Interviewer: What surface of the target does the binder cover?

Designer: A mostly helical face of an antitoxin VbhA domain-containing protein from Zetaproteobacteria, mixing nonpolar and charged side chains. The binder, a 93-residue minibinder, lays two helices against it. All structures and outcomes here come from computer prediction rather than measurement.

Interviewer: The target sequence is: MSHSEKTTYANADQWRAAAMARSLTIPAEISEQRQQAAACHNIQEGVTDSDTLLDQQLYIRGKMELDEYQEYLLFKHGQAG

The starting binder is: DEEERERTRRIRELIRFFRFMLIFAKVEAENEGSDPDEIRRILRRLFAKLVRRYVRFFPGMDPDEVKFFKALLERVLKDAMAEIEEERRREED

Structure prediction before any mutation:
Amino acid sequence: MSHSEKTTYANADQWRAAAMARSLTIPAEISEQRQQAAACHNIQEGVTDSDTLLDQQLYIRGKMELDEYQEYLLFKHGQAG
Amino acid sequence: DEEERERTRRIRELIRFFRFMLIFAKVEAENEGSDPDEIRRILRRLFAKLVRRYVRFFPGMDPDEVKFFKALLERVLKDAMAEIEEERRREED
Repeated sequence: MSHSEKTTYANADQWRAAAMARSLTIPAEISEQRQQAAACHNIQEGVTDSDTLLDQQLYIRGKMELDEYQEYLLFKHGQAG
Repeated sequence: DEEERERTRRIRELIRFFRFMLIFAKVEAENEGSDPDEIRRILRRLFAKLVRRYVRFFPGMDPDEVKFFKALLERVLKDAMAEIEEERRREED
């Protein structure tokens, strides 16, 4: 769990693309659990846009840990302002 | 006005993001066998990190807007914690 990425990204799209290219994987059972919970959340909150759904795949597929995913989203929303 | 409506939209999106994070912090803690007290501690830490960092990324917010946003996040956190207690009680009954 000590794996870290020290790369500085110019924008959120670049960060997402780099993370999706990582060879990291998690057990399929964990990924499916994440997918089911995310689907329930998305229905309850009305989340349908493809950009947000793609962001969620970063965590669902284990390409980011939860802490990195949090930092990614804060970076993305900070740039949108 | 249009600027305020855009800011309100972004706040709503970040509230959805926070709810997503709380769900998965809880799920991960449950999968590791954490008890409800430890789960609530984990969620409080996540809340504190989010509040500290989020406010930095919206420099146009005046003190009243920051206070309002913090109150929204705190309400979301309290709802998640109440759900943990309710689930524990139902399982024990």

Swaps are always in the binder. What about Arg16Thr+Tyr54Gly, where the arginine rests on target Glu45 and the tyrosine on Leu74?

Designer: Predicted affinity decreases sharply. Thr16 has no stable partner and Gly54 only grazes Leu74. Glycine may also destabilize the helix, but either swap could be responsible.

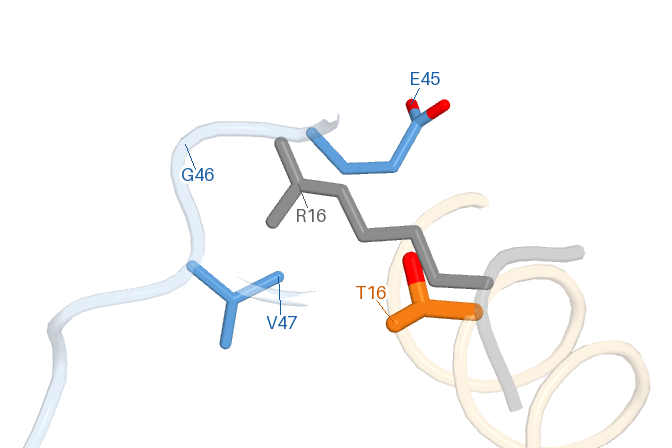
Arg16Thr near target Glu45 and Val47, with the old side chain gray, the new one orange and target residues blue. Each close-up shows one of several predicted models, with close polar atoms joined by dashes; a bond that most other predictions lack is treated as absent in the text.

Interviewer: Leu14 lies against target His77. How does Leu14His do?

Designer: It is expected to be a much weaker binder. His14 still meets His77, but binder Met21 and Phe24 lose target Leu66. A polar ring may fit here less well than leucine.

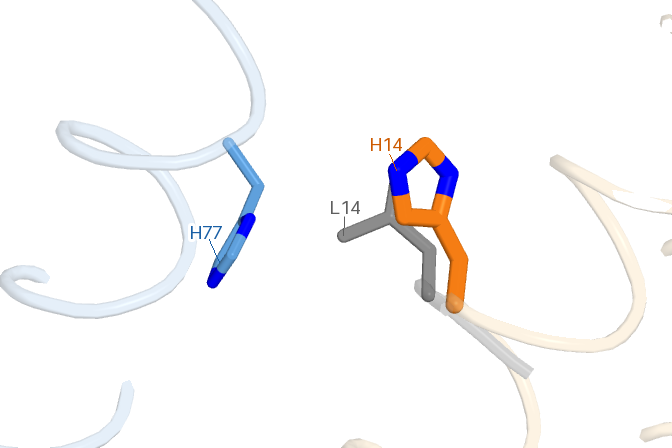
Leu14His beside target His77.

Interviewer: And Ala25Glu, where the alanine just brushes target Leu66?

Designer: A large predicted loss, although Glu25 contacts Leu66 and hydrogen-bonds to target Gln70. Binder Phe17 and Met21 lose their contacts with those same residues, so the longer, charged side chain probably crowds its neighbors.

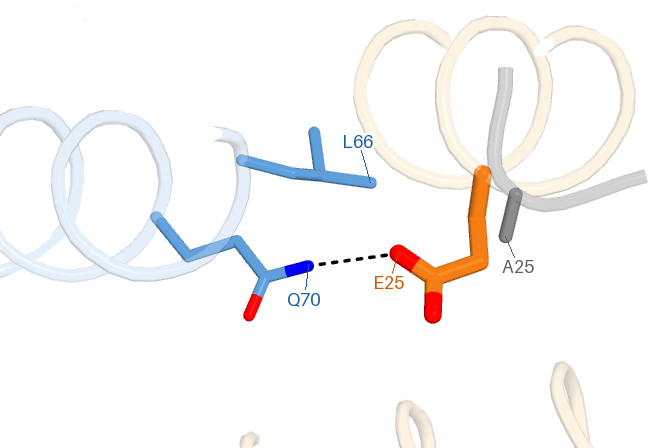
Ala25Glu with target Leu66 and Gln70.

Interviewer: Phe24 nestles among target Arg34, Ala37, Ala38, Tyr59 and Leu66. What does Phe24Ser do?

Designer: It is expected to reduce affinity greatly, and the binder can no longer be placed reliably. Small, polar serine presumably leaves that pocket unfilled.

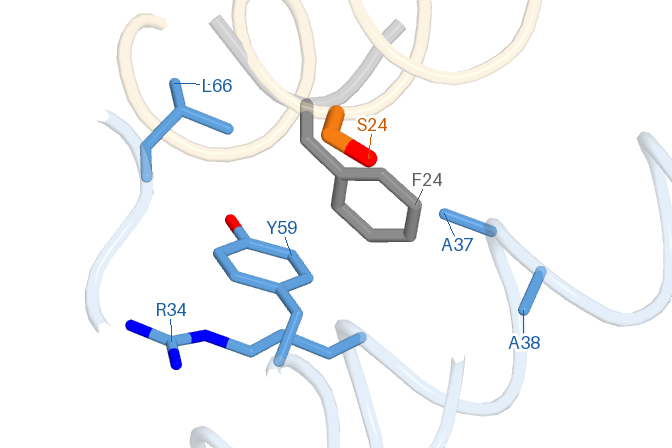
Phe24Ser amid target Arg34, Ala37, Ala38, Tyr59 and Leu66.

Interviewer: In Asn31Arg+Lys49Ile, the asparagine starts out hydrogen-bonded to target Gln33, while the lysine skims Gln70.

Designer: That pair is predicted to be very harmful. The binding arrangement becomes uncertain, leaving no contacts to explain the loss or separate the swaps.

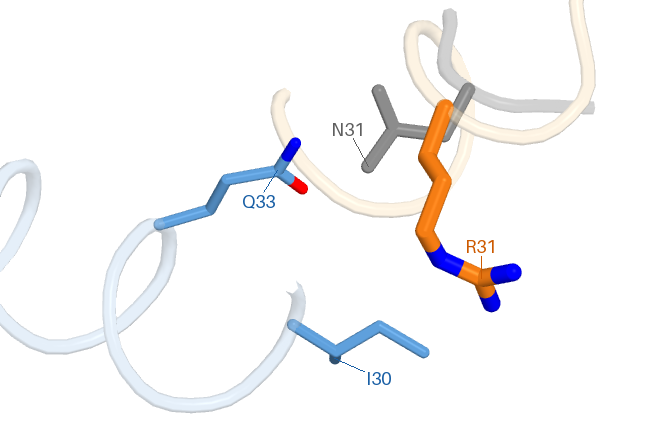
Asn31Arg near target Ile30 and Gln33.

Interviewer: Met21 sits against target Leu66, Tyr69 and Gln70. What happens with Met21Tyr?

Designer: Predicted affinity increases, making this mutant the current lead. Tyr21 keeps Leu66 and Gln70 and hydrogen-bonds to target Asp67. Its ring likely preserves the packing while its hydroxyl offers a bond methionine cannot. Binder Glu13 also gains a hydrogen bond to target His77.

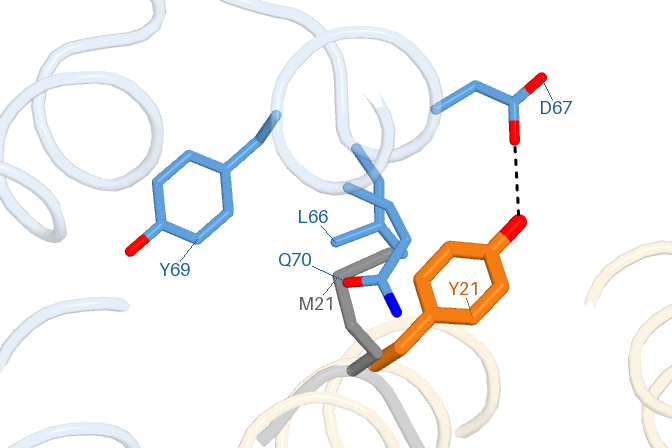
Met21Tyr with target Leu66, Asp67, Tyr69 and Gln70.

Interviewer: In that lead, Phe17 touches target Leu73 and His77, and Tyr54 touches Leu74. How about Phe17Tyr+Tyr54Trp?

Designer: It is expected to bind far more weakly. Tyr17 retains its partners and hydrogen-bonds to target Thr52, but Trp54 has no lasting contact. The larger ring may not fit against Leu74, though this mutant alone cannot settle that.

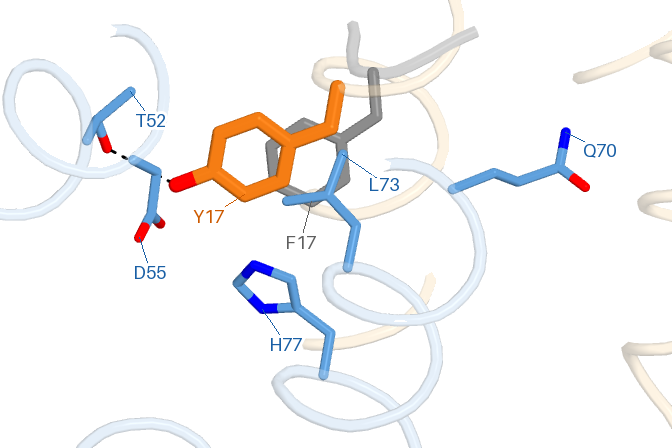
Phe17Tyr among target Thr52, Gln70, Leu73 and His77.

Interviewer: And Arg10Leu+Asn31Arg? Arg10 now hardly reaches target His77, and Asn31 still bonds to Gln33.

Designer: A steep predicted loss. Leu10 settles on His77, while Arg31 trades the hydrogen bond for contact with target Ile30. Both mutants carrying Arg31 fare badly, which casts suspicion on it without isolating it.

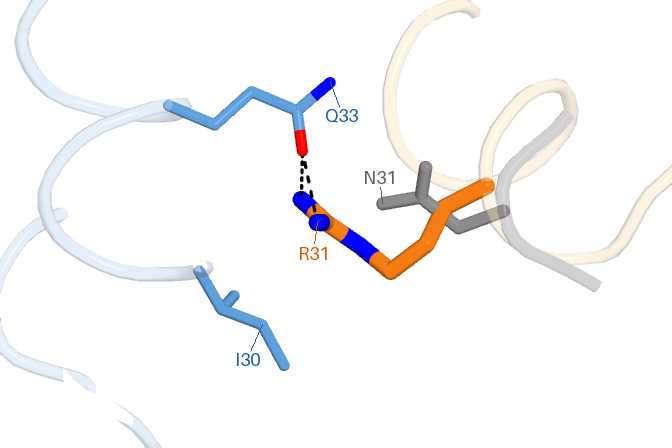
Asn31Arg beside target Ile30 and Gln33.

Interviewer: Next is Phe20Val+Glu28Tyr. Phe20 contacts target His41, Gln56, Tyr59 and Tyr69. Glu28 forms a salt bridge with Arg34, hydrogen-bonds to Tyr59 and touches Leu66.

Designer: Predicted affinity falls a long way. Val20 misses both target tyrosines, and Tyr28 keeps only Leu66. Lost aromatic packing and lost charge pairing could each contribute.

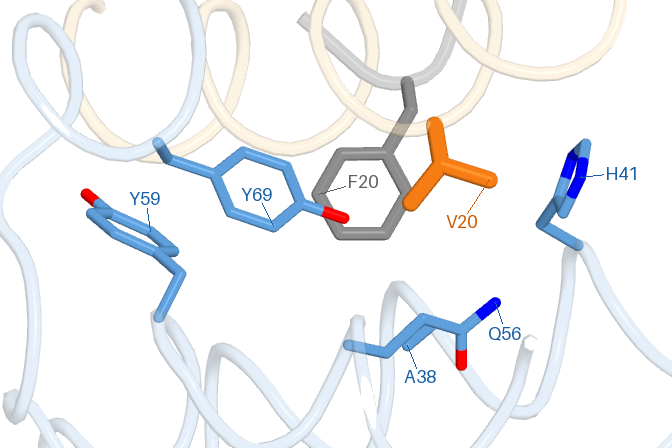
Phe20Val with target His41, Gln56, Tyr59 and Tyr69.

Interviewer: What of Arg10Leu+Arg53Lys? Arg10 is marginal at target His77, while Arg53 pairs with Asp67 and Glu71 and leans on Leu74.

Designer: This is expected to be a stronger binder and becomes the current lead. Lys53 keeps just the Glu71 salt bridge, while Leu10 and binder Phe57 both pack against target His77. Better cover of that ring may explain it, though neither swap appears alone.

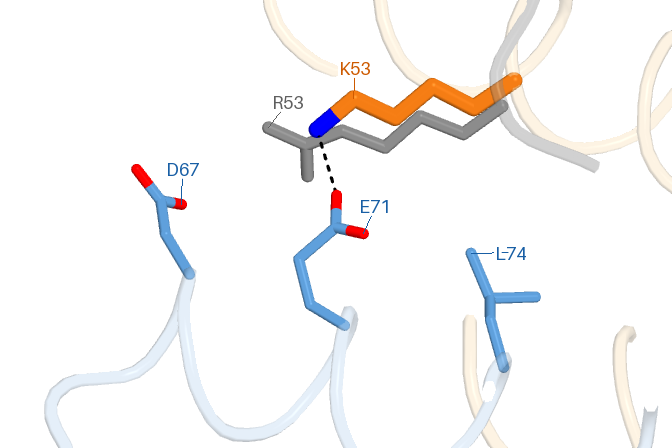
Arg53Lys near target Asp67, Glu71 and Leu74.

Interviewer: Tyr54 now hydrogen-bonds to target Gln70 besides covering Leu74. How does Tyr54Ser fare?

Designer: It is predicted to be strongly harmful. Ser54 loses the bond and scarcely reaches Leu74. Glycine and tryptophan also lose their hold here, suggesting that tyrosine's particular shape matters.

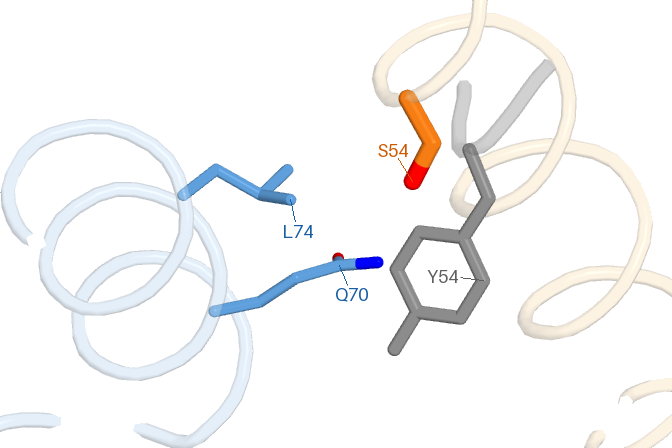
Tyr54Ser with target Gln70 and Leu74.

Interviewer: And Phe20Lys, replacing the ring against target His41, Gln56, Tyr59 and Tyr69?

Designer: Predicted affinity drops heavily, and no dependable complex emerges. Like valine, lysine lacks the broad ring this site seems to favor, and it would probably bury a charge.

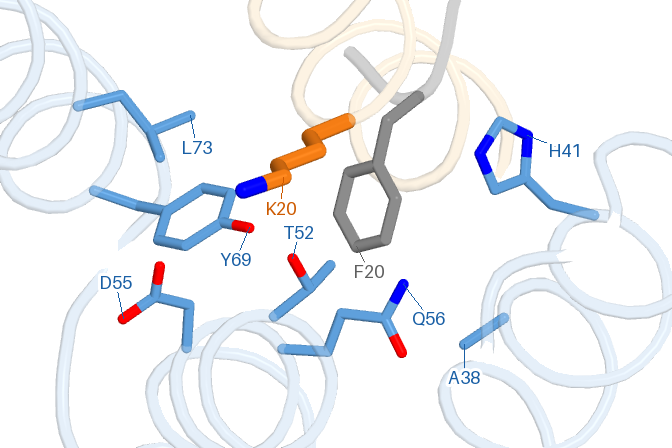
Phe20Lys near target His41, Gln56 and Tyr69.

Interviewer: Arg16 lies along target Glu45 and Val47, and Arg19 makes a salt bridge with Glu45. What about Arg16His+Arg19Tyr?

Designer: A major predicted loss, with the binder's position unresolved. Removing both positive charges beside the glutamate is a plausible cause.

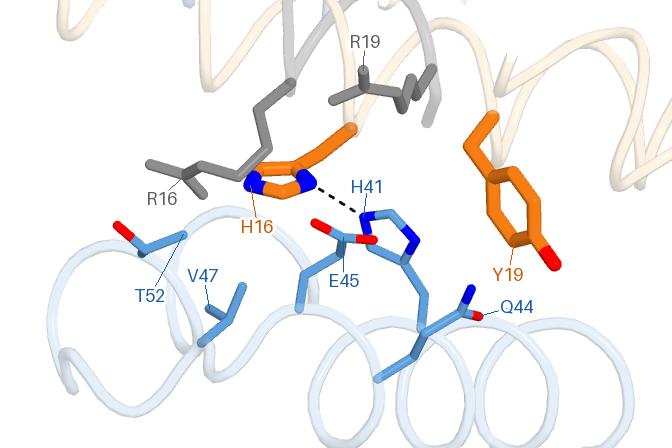
Arg16His+Arg19Tyr around target His41, Glu45 and Val47.

Interviewer: Then Phe18Ala+Arg19Lys? Phe18 has no consistent target partner, and Arg19 has that Glu45 bridge.

Designer: Together they are expected to enhance affinity, so the current lead takes both. Lys19 preserves the bridge and Ala18 stays off the target. Binder Phe17 shifts onto target Tyr69 and Gln70, and Lys53 hydrogen-bonds to Gln70. Trimming the neighboring ring may allow this, but the credit can't be assigned.

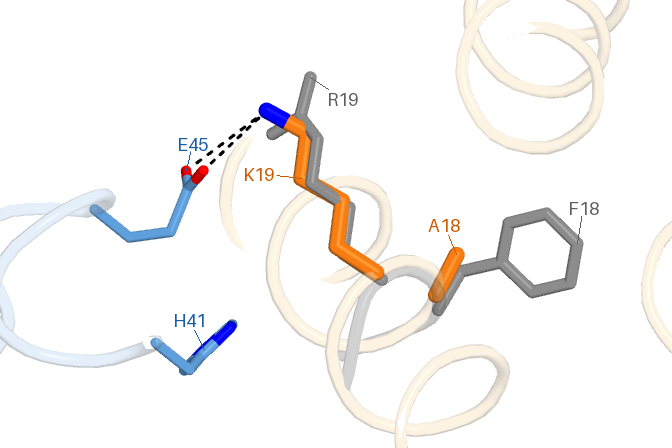
Phe18Ala+Arg19Lys near target His41 and Glu45.

Interviewer: With Phe17 on target Tyr69, Gln70 and Leu73, what does Phe17Tyr do alone?

Designer: It is predicted to be harmless but no help, so phenylalanine stays. Tyr17 keeps Leu73 and hydrogen-bonds to target His77, perhaps offsetting the lost packing. That points to Trp54 in the earlier pair, although the lead has since changed.

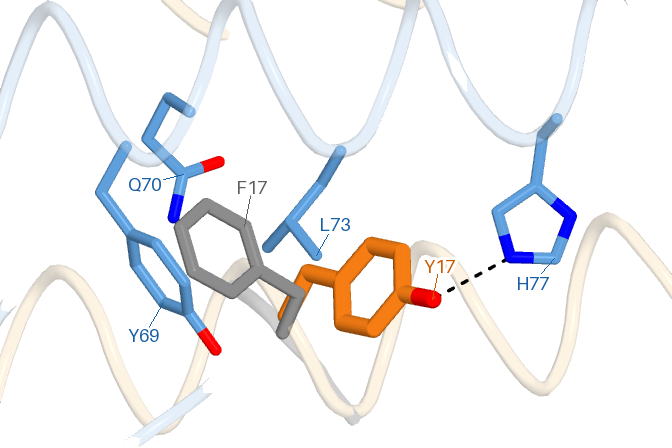
Phe17Tyr with target Tyr69, Gln70, Leu73 and His77.

Interviewer: And Tyr21Met+Phe57Leu? Tyr21 contacts target Leu66 and Gln70 and bonds to Asp67, while Phe57 covers Leu74, His77 and Gly78.

Designer: It is expected to be a weaker binder. Met21 keeps the packing without the hydrogen bond, and Leu57 only brushes Leu74 and Gly78. Both changes may cost something.

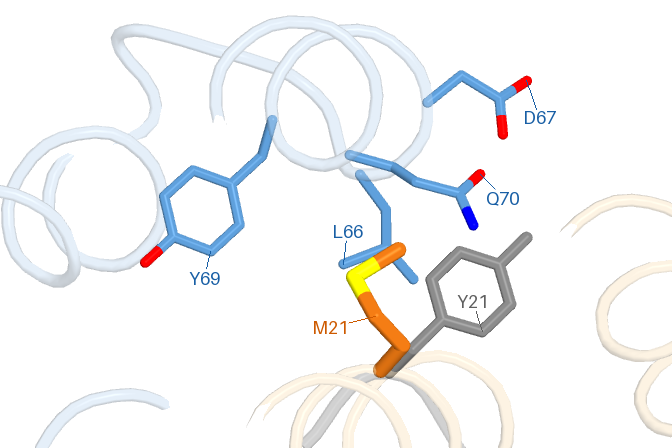
Tyr21Met beside target Leu66, Asp67, Tyr69 and Gln70.

Interviewer: Which design comes out best overall?

Designer: The one carrying Arg10Leu+Phe18Ala+Arg19Lys+Met21Tyr+Arg53Lys. It has a confidently modelled interface and is expected to be a much stronger binder than the start.

Its sequence is: DEEERERTRLIRELIRFAKFYLIFAKVEAENEGSDPDEIRRILRRLFAKLVRKYVRFFPGMDPDEVKFFKALLERVLKDAMAEIEEERRREED

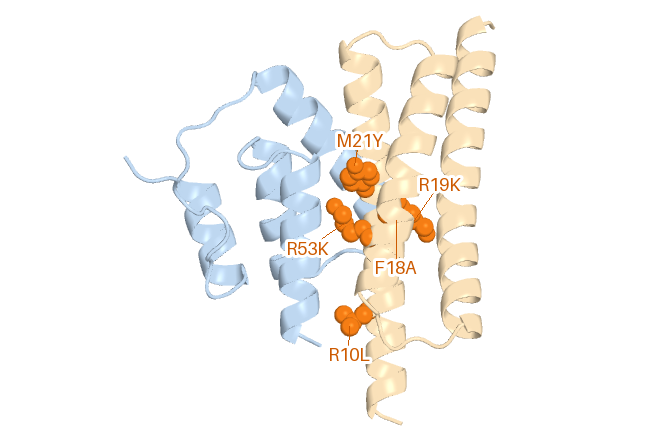
The final complex, with the target pale blue, the binder pale orange and side chains that differ from the start as orange spheres.

Interviewer: So what does this target want from a binder?

Designer: The predictions favor an aromatic core: binder Phe20 against target His41 and Tyr69, Phe24 in the pocket by Ala37 and Leu66, and Tyr21 reaching Asp67. Binder position 17 accepts phenylalanine or tyrosine. Toward target Leu74 and His77, they favor binder Tyr54 and Leu14, with more tentative support for Leu10 and Phe57.

Around that core, the favored designs match polar partners: positive binder residues at 16 and 19 by target Glu45 and at 53 by Glu71, with binder Glu28 facing target Arg34 and Asn31 facing Gln33. That evidence comes from paired swaps, so it is less certain.

They argue against shrinking the core rings, putting a charge at binder position 20 or histidine at 14, and crowding position 25 with glutamate, even when it brings a new hydrogen bond.